A nanobody against an anti-sigma factor antagonist

The target is an anti-sigma factor antagonist from an Armatimonadota bacterium, and the binder is a nanobody of 118 residues.

Target sequence: MAEAWRVSRLQIEVKYQDNIPIIAASGECDLITSRKLKETIDNLIATGHCKIIFDFTNMTYIDSSGFRTLLDAKKKTSLKGGDIVLVSPSSPVERVYKLLHLDELIVRTDEVESAVQKLETLSCS

Starting design: EVQLQASGGGLVQPGGSLRLSCAASGIIMNLVRFSWYRQAPGKQREVVATIGAQGRTKYQDSVEGRFTISRDMAKNTVYLQMNSLKPEDTAVYFCNAYDLIDLDNSYWGQGTQVTVSS

Computed backbone of the complex, before any changes:
Amino acid sequence: MAEAWRVSRLQIEVKYQDNIPIIAASGECDLITSRKLKETIDNLIATGHCKIIFDFTNMTYIDSSGFRTLLDAKKKTSLKGGDIVLVSPSSPVERVYKLLHLDELIVRTDEVESAVQKLETLSCS
Amino acid sequence: EVQLQASGGGLVQPGGSLRLSCAASGIIMNLVRFSWYRQAPGKQREVVATIGAQGRTKYQDSVEGRFTISRDMAKNTVYLQMNSLKPEDTAVYFCNAYDLIDLDNSYWGQGTQVTVSS
């Protein structure tokens, strides 16, 4: 139990393209592990980013708690005139994304370049 | 508090045009689906046009090609441009906002009367 707690089932790497942060997350995103994702998002927003790309290519599991974290990010970035984009969602992520009907709210692209292009037109306030 | 204020109704002859406006306060435009509804006397309220959080539009068959829904993000306002108006378009028109983040929240404006008559 203590050893498992020290090794998160969700791994996060932050990359940048054209000064837009890309959160590359792999593993399992649920009620417990989504807190690491939330902290990453909140830190980026606090340092002035209002445009965030989520690369979920290697996400093996996500539930409604995990997607709630993306919805909160959508709200926080939108308050500042920005947005989020979901890139290359893996099959498990795609299934939950469709089940929750998030295609009306969260922009999805197949490639990071397309996400950058969609976000470049926005001006943060 | 979310408030929607619809305006722009009036009396117009067949073939004429009107532009309805729905000014929204307390709303962030890319988090919400907007719709125009109408209710004619003795009929149920029906959806006329929608514009989604990503700008995608949908129209009732009877108005497609004649009506255009749009929004101005800077003014927090949604419009319904109504062209080639017909007597059957006579109704009270309402704007509606549906919160896509906090589901089950739906907000209605007061109606604006549109009358199409010779």

Residues are numbered sequentially along each chain, not by an antibody scheme. All structures and binding effects described here are computed, and only experiments could confirm them.

The starting design engages the target with all three binding loops. In CDR1, Ile28, Asn30 and Leu31 lie against a target helix bearing Lys74, Lys75, Ser78 and Leu79, while Arg33 forms a salt bridge with target Glu104. In CDR2, Ala53 and Gln54 meet the target segment from Asp103 to Val107. In CDR3, Leu100 rests on target Glu104 and Leu105, and Ile101 on target Leu71 and Leu105. Each step makes replacements in the best nanobody so far, the working design, and is judged against it.

1. The first replacements are Leu31 to Tyr and Gln54 to Arg. Leu31 lies against target Lys74, Lys75 and Ser78; Gln54 hydrogen-bonds to the backbone of target Asp103 and touches Glu104, Leu105 and Val107. Predicted affinity is much lower, and the starting design stays. The variant has no reliable placement on the target. Both new side chains are larger, so crowding at either site is a possible cause.

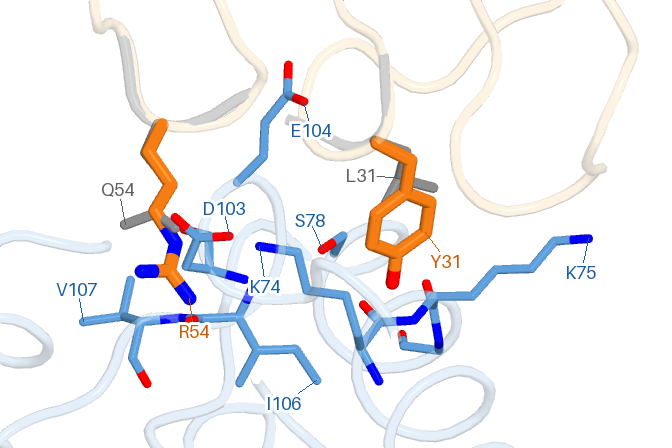
Leu31 to Tyr and Gln54 to Arg, overlaid on the earlier pose near target Lys74, Lys75, Asp103 and Glu104, with old side chains gray, new ones orange and target residues blue. In every panel, a dashed line is a polar contact in that particular model; only those that persist from model to model count as bonds in the text.

2. Arg33 to Thr is paired with Ala53 to Pro. The arginine bridges to target Glu104, and the alanine touches target Leu105. The modelled interaction gets weaker, and neither is kept. Pro53 meets both target residues, but Thr33 makes no lasting contact and binder Leu100 loses touch with Glu104. The missing charge pair is a likely cost, though proline may also constrain CDR2.

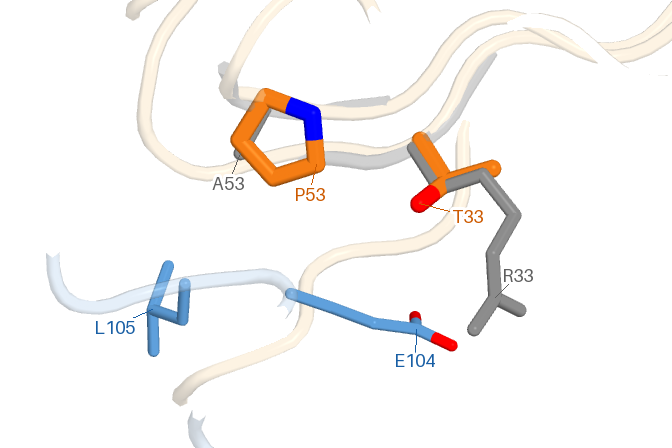
Arg33 to Thr and Ala53 to Pro beside target Glu104 and Leu105.

3. Gln54 to Thr changes the residue lying along target Asp103, Glu104, Leu105 and Val107, while Thr57 to Ile changes one with no stable contact. Predicted affinity increases, and both enter the working design. Thr54 retains the glutamine's contacts, reaches target Ile106 and forms a backbone-to-backbone hydrogen bond with Glu104, as binder Ala53 now does too. Binder Asn30 gains a bond to the backbone of target Gly82, and binder Arg56 settles against target Asp103. A shorter side chain at 54 may let the backbones approach more closely, although an indirect effect of Ile57, still clear of the target, cannot be excluded.

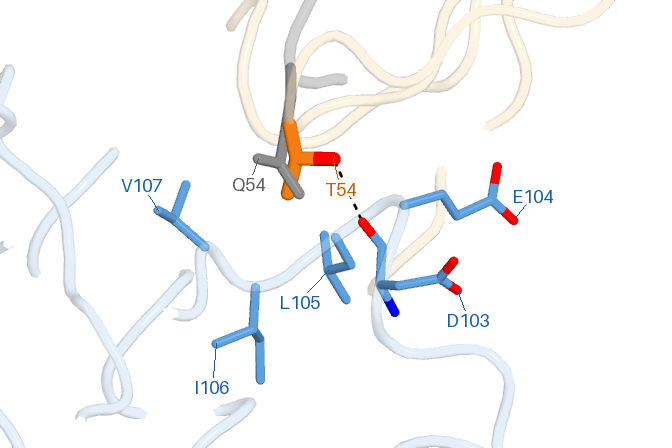
Gln54 to Thr along target residues Asp103 through Val107.

4. Arg33 to Ala and Thr54 to Ser alter the charged partner of target Glu104 and the residue set against the target's Asp103–Val107 segment. Predicted affinity decreases, so the pair is dropped. Ser54 preserves the threonine's contacts, whereas Ala33 has none that persist. Binder Lys58 takes up a salt bridge with Glu104, but binder Ile28 and Ile101 lose target Ser78 and Leu71, respectively. The lysine may be an incomplete substitute for the arginine.

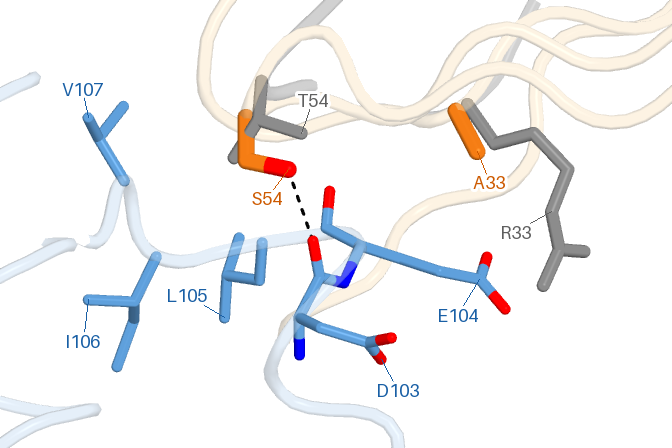
Arg33 to Ala and Thr54 to Ser with target residues Asp103 through Val107.

5. Next come Gly52 to Ser and Tyr98 to Leu. The glycine only grazes target Glu104, and the tyrosine has no regular partner on the target. The modelled interaction gets stronger, and both are carried forward. Ser52 fits against Glu104, Leu98 stays off the interface, and a salt bridge from binder Asp102 to target Lys75 is lost. Serine may fill a small gap, but its share cannot be separated from that of Leu98.

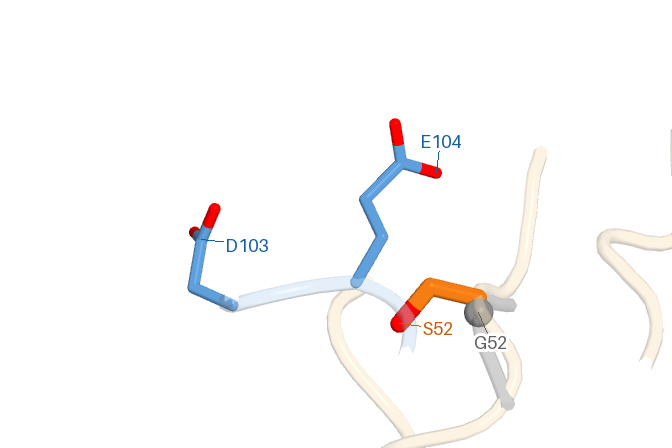
Gly52 to Ser near target Asp103 and Glu104.

6. Ile28 to Glu is combined with Arg33 to Gln. Ile28 rests on target Ser78 and Leu79, and Arg33 pairs with target Glu104. Predicted affinity decreases sharply, and the working design stands. Glu28 touches the same residues as before, while Gln33 hardly reaches Glu104. A neutral amide cannot replace the arginine's charge, and a carboxylate beside Leu79 may add a penalty for shedding water.

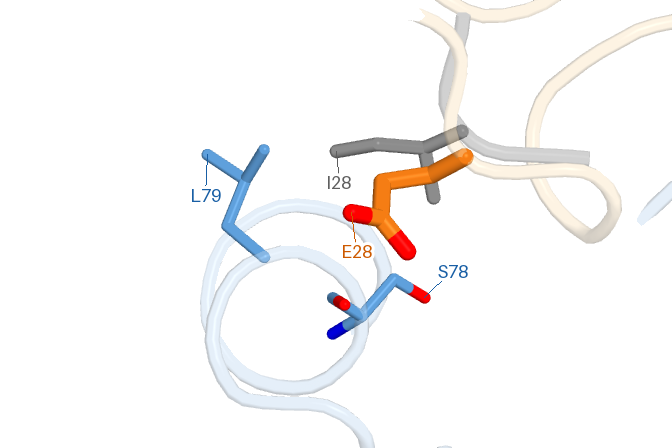
Ile28 to Glu beside target Ser78 and Leu79.

7. This step makes Ala53 to His and Leu100 to Val. Both old residues touch target Leu105; Ala53 also bonds to the backbone of target Glu104, against which Leu100 leans. The modelled interaction gets much weaker, and the variant is set aside. No dependable pose emerges, so contacts cannot explain the result. Histidine may be too bulky where the backbones meet, or valine too short to cover Leu105.

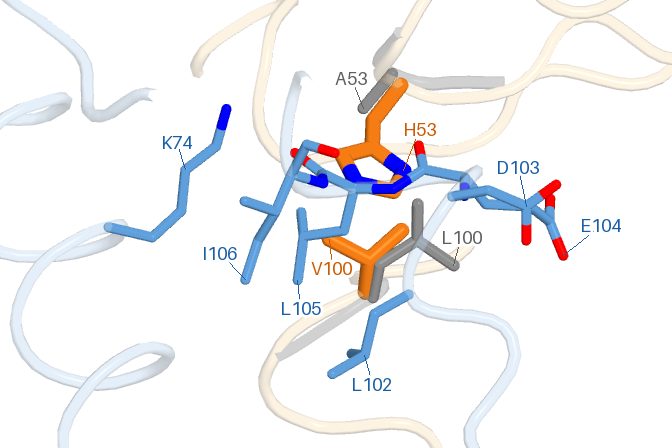
Ala53 to His and Leu100 to Val, overlaid on the earlier pose near target Asp103, Glu104 and Leu105.

8. Ile28 to Val, Phe34 to Leu and Leu103 to Phe are made together. Of these binder residues only Ile28 consistently meets the target, at Ser78 and Leu79. Predicted affinity is essentially unchanged, and the set is not adopted. Val28 keeps Ser78 but gives up Leu79, and the other two remain off the interface. The Leu79 contact therefore appears to matter little.

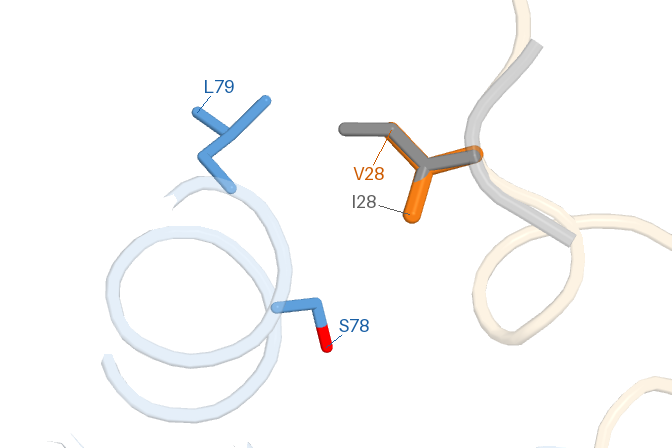
Ile28 to Val beside target Ser78 and Leu79.

9. CDR2 receives Ser52 to Gly, Ala53 to Gly and Arg56 to Ile. Ser52 touches target Glu104, Ala53 bonds to that residue's backbone and touches Leu105, and Arg56 forms a salt bridge with target Asp103. The modelled interaction is about as strong as before, and the working design is retained. The glycines lose packing, though the backbone bond survives. Ile56 lies against Asp103 without the charge pair, and binder Ile101 gains contact with Leu105. Either the lost contacts are minor or gains offset them.

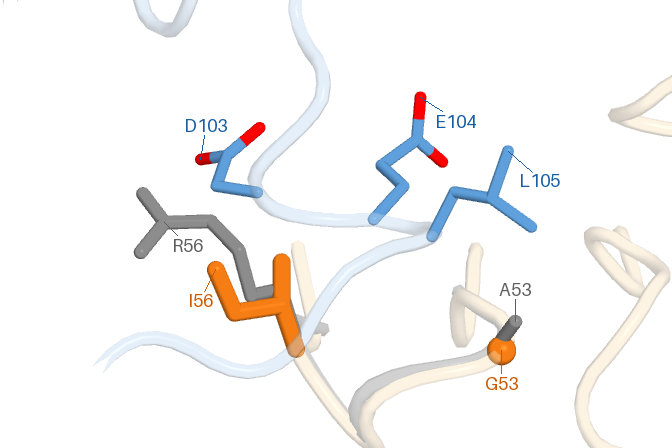
Ala53 to Gly and Arg56 to Ile with target Asp103, Glu104 and Leu105.

10. Ser52 to Ala and Ile101 to Tyr replace residues that touch target Glu104 and Leu71, respectively. Predicted affinity is lower, and both are discarded. Ala52 still meets Glu104. Tyr101 spreads over target Leu71, Lys74, Lys75 and Leu105 and hydrogen-bonds to the helix backbone. These richer contacts do not explain the decline; the ring may fit with strain, or the serine hydroxyl may be missed.

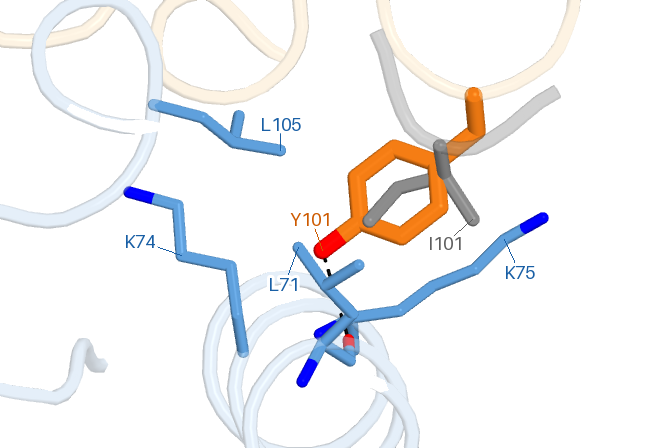
Ile101 to Tyr among target Leu71, Lys74, Lys75 and Leu105.

11. CDR1 receives Asn30 to Arg and Arg33 to Phe. Asn30 hydrogen-bonds to target Ser78 and Asp83 and, through its backbone, to Lys74; Arg33 pairs with target Glu104. Predicted affinity is far lower, and neither is kept. The variant cannot be placed with any certainty. Plausibly, arginine is too long for the asparagine's compact polar site, while phenylalanine offers Glu104 no countercharge.

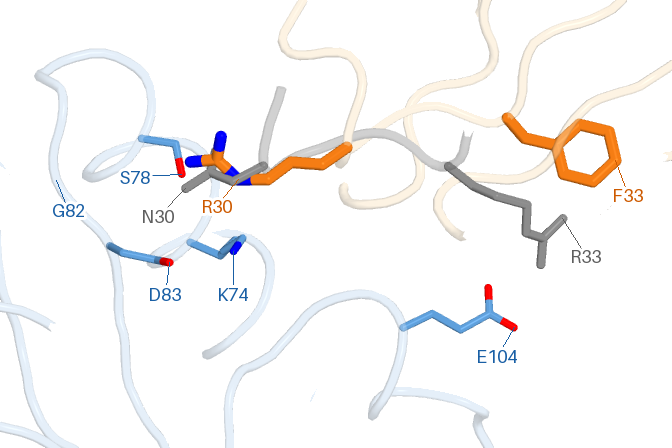
Asn30 to Arg and Arg33 to Phe with target Lys74, Ser78, Gly82, Asp83 and Glu104.

12. Ile28 to Val, Phe34 to Leu and Arg56 to Ile return in a new combination. Ile28 touches target Ser78 and Leu79, Phe34 has no lasting contact, and Arg56 pairs with target Asp103. Predicted affinity is higher, and all three join the working design. Val28 keeps Ser78, Ile56 rests on Asp103, and binder Ser52 gains a hydrogen bond to the backbone of target Glu104. Since these replacements brought no net gain in steps 8 and 9, the benefit may depend on a subtle loop adjustment with Ser52 present.

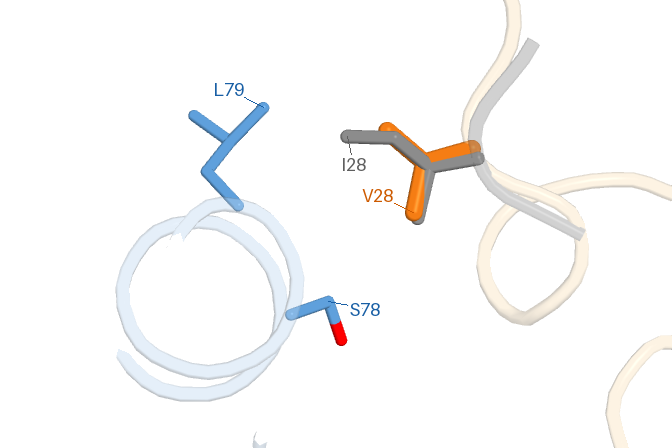
Ile28 to Val with target Ser78 and Leu79.

13. The replacements are Thr54 to Ala, Ile56 to Val and Leu100 to Lys. Thr54 bonds to the backbone of target Asp103 and Glu104, Ile56 touches Asp103, and Leu100 covers target Glu104 and Leu105. The modelled interaction gets weaker, leaving the working design in place. Ala54 keeps its packing and backbone bond but lacks the hydroxyl's bonds, and Val56 and Lys100 only brush the target. Binder Ile101 loses target Leu71, while binder Asp102 regains its bridge to target Lys75. The combined losses probably outweigh that gain.

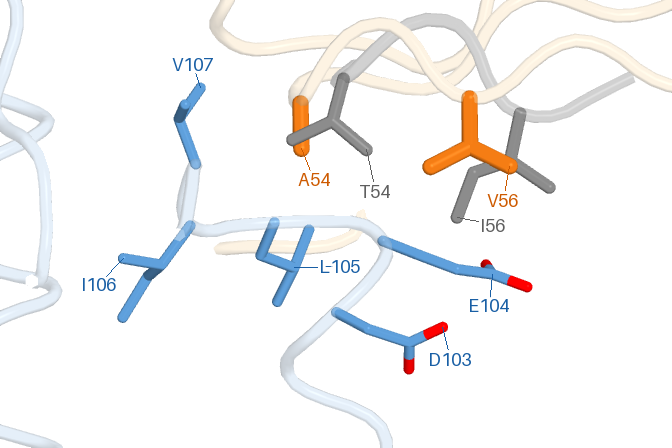
Thr54 to Ala and Ile56 to Val along target residues Asp103 through Val107.

14. Val28 to Ile is made alongside Leu103 to Pro and Ser106 to Asn in the binder's CDR3. Only Val28 has a regular contact, with target Ser78. Predicted affinity stays about level, and the set is not carried forward. Ile28 recovers target Leu79, while the other two remain uninvolved, again suggesting that reaching Leu79 adds little.

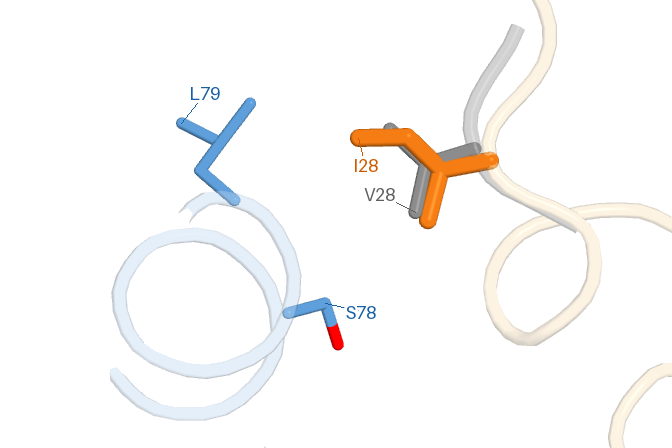
Val28 to Ile beside target Ser78 and Leu79.

15. Arg33 to Leu, Ala53 to Gln and Ile101 to Arg involve all three loops. Arg33 pairs with target Glu104, Ala53 meets Glu104 and Leu105, and Ile101 touches target Leu71 and Lys75. Predicted affinity decreases greatly, and the variant is rejected. The nanobody adopts a different pose, with Leu33 against the target's own Leu100 and His101, Gln53 disengaged and Arg101 just skimming Lys75. Loss of the salt bridge, bulk at 53 and a positive charge near the target's lysines could each disfavor the earlier pose.

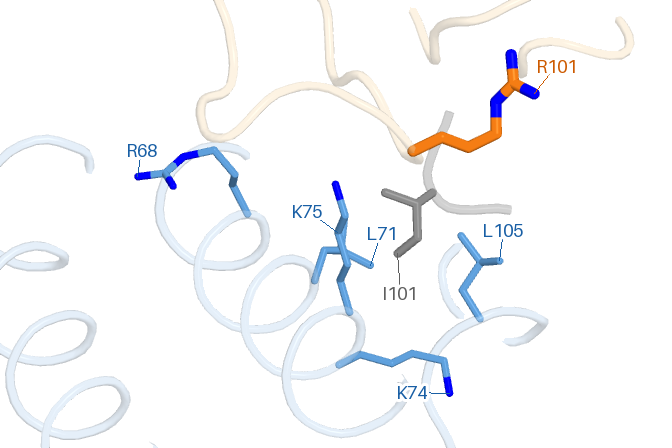
Ile101 to Arg with target Arg68, Leu71, Lys74, Lys75 and Leu105.

16. Leu31 to Ile accompanies Ser52 to Asn and Thr54 to Gly. Leu31 lies on target Lys74, Lys75 and Ser78, while both hydroxyl residues bond to the target backbone around Glu104. The modelled interaction gets far weaker, and none is retained. Ile31 loses Ser78, Asn52 loses the serine's hydrogen bond, and Gly54 keeps only its backbone bond. Binder Ala53 loses its backbone bond, and binder Ile56 leaves target Asp103. New contacts form with target Arg68, Lys75 and Leu79, but apparently cannot make up for a loosened CDR2.

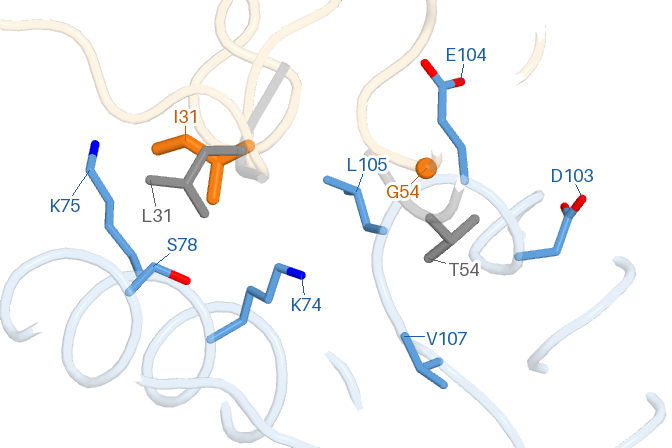
Leu31 to Ile and Thr54 to Gly with target Lys74, Lys75, Ser78, Asp103 and Glu104.

The best design is the one from step 12, with a confidently modelled interface and much higher predicted affinity than the start. It carries Ile28 to Val, Phe34 to Leu, Gly52 to Ser, Gln54 to Thr, Arg56 to Ile, Thr57 to Ile and Tyr98 to Leu.

Final design: EVQLQASGGGLVQPGGSLRLSCAASGIVMNLVRLSWYRQAPGKQREVVATISATGIIKYQDSVEGRFTISRDMAKNTVYLQMNSLKPEDTAVYFCNALDLIDLDNSYWGQGTQVTVSS

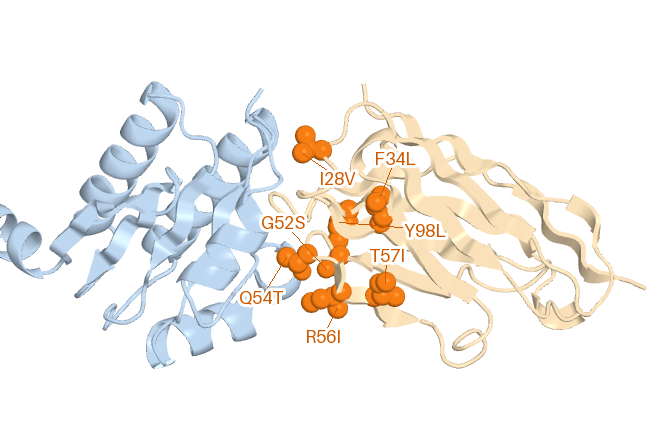
The final complex, with the target pale blue, the binder pale orange and side chains that differ from the start as orange spheres.

The predictions favor a binder whose CDR2 lies close along the target's Asp103–Val107 segment and hydrogen-bonds to its backbone. Small side chains suit this fit, with serine at binder position 52, alanine at 53 and threonine at 54. They also favor arginine at 33 opposite target Glu104, since every variant without it has lower predicted affinity. On the target helix, the favored design uses Asn30 for hydrogen bonds and Leu31 for packing, while its aliphatic Leu100 and Ile101 cover target Leu105 and Leu71. Binder position 28 accepts valine or isoleucine, and 56 needs no positive charge.

Because replacements always come in groups, these preferences are inferences. The predictions argue against bulky residues at binder positions 30, 31, 53 and 54, against removing the hydroxyl at 54, and against charges at the packing positions 28, 100 and 101. Added contacts elsewhere, including those of a tyrosine at 101, do not by themselves promise higher predicted affinity.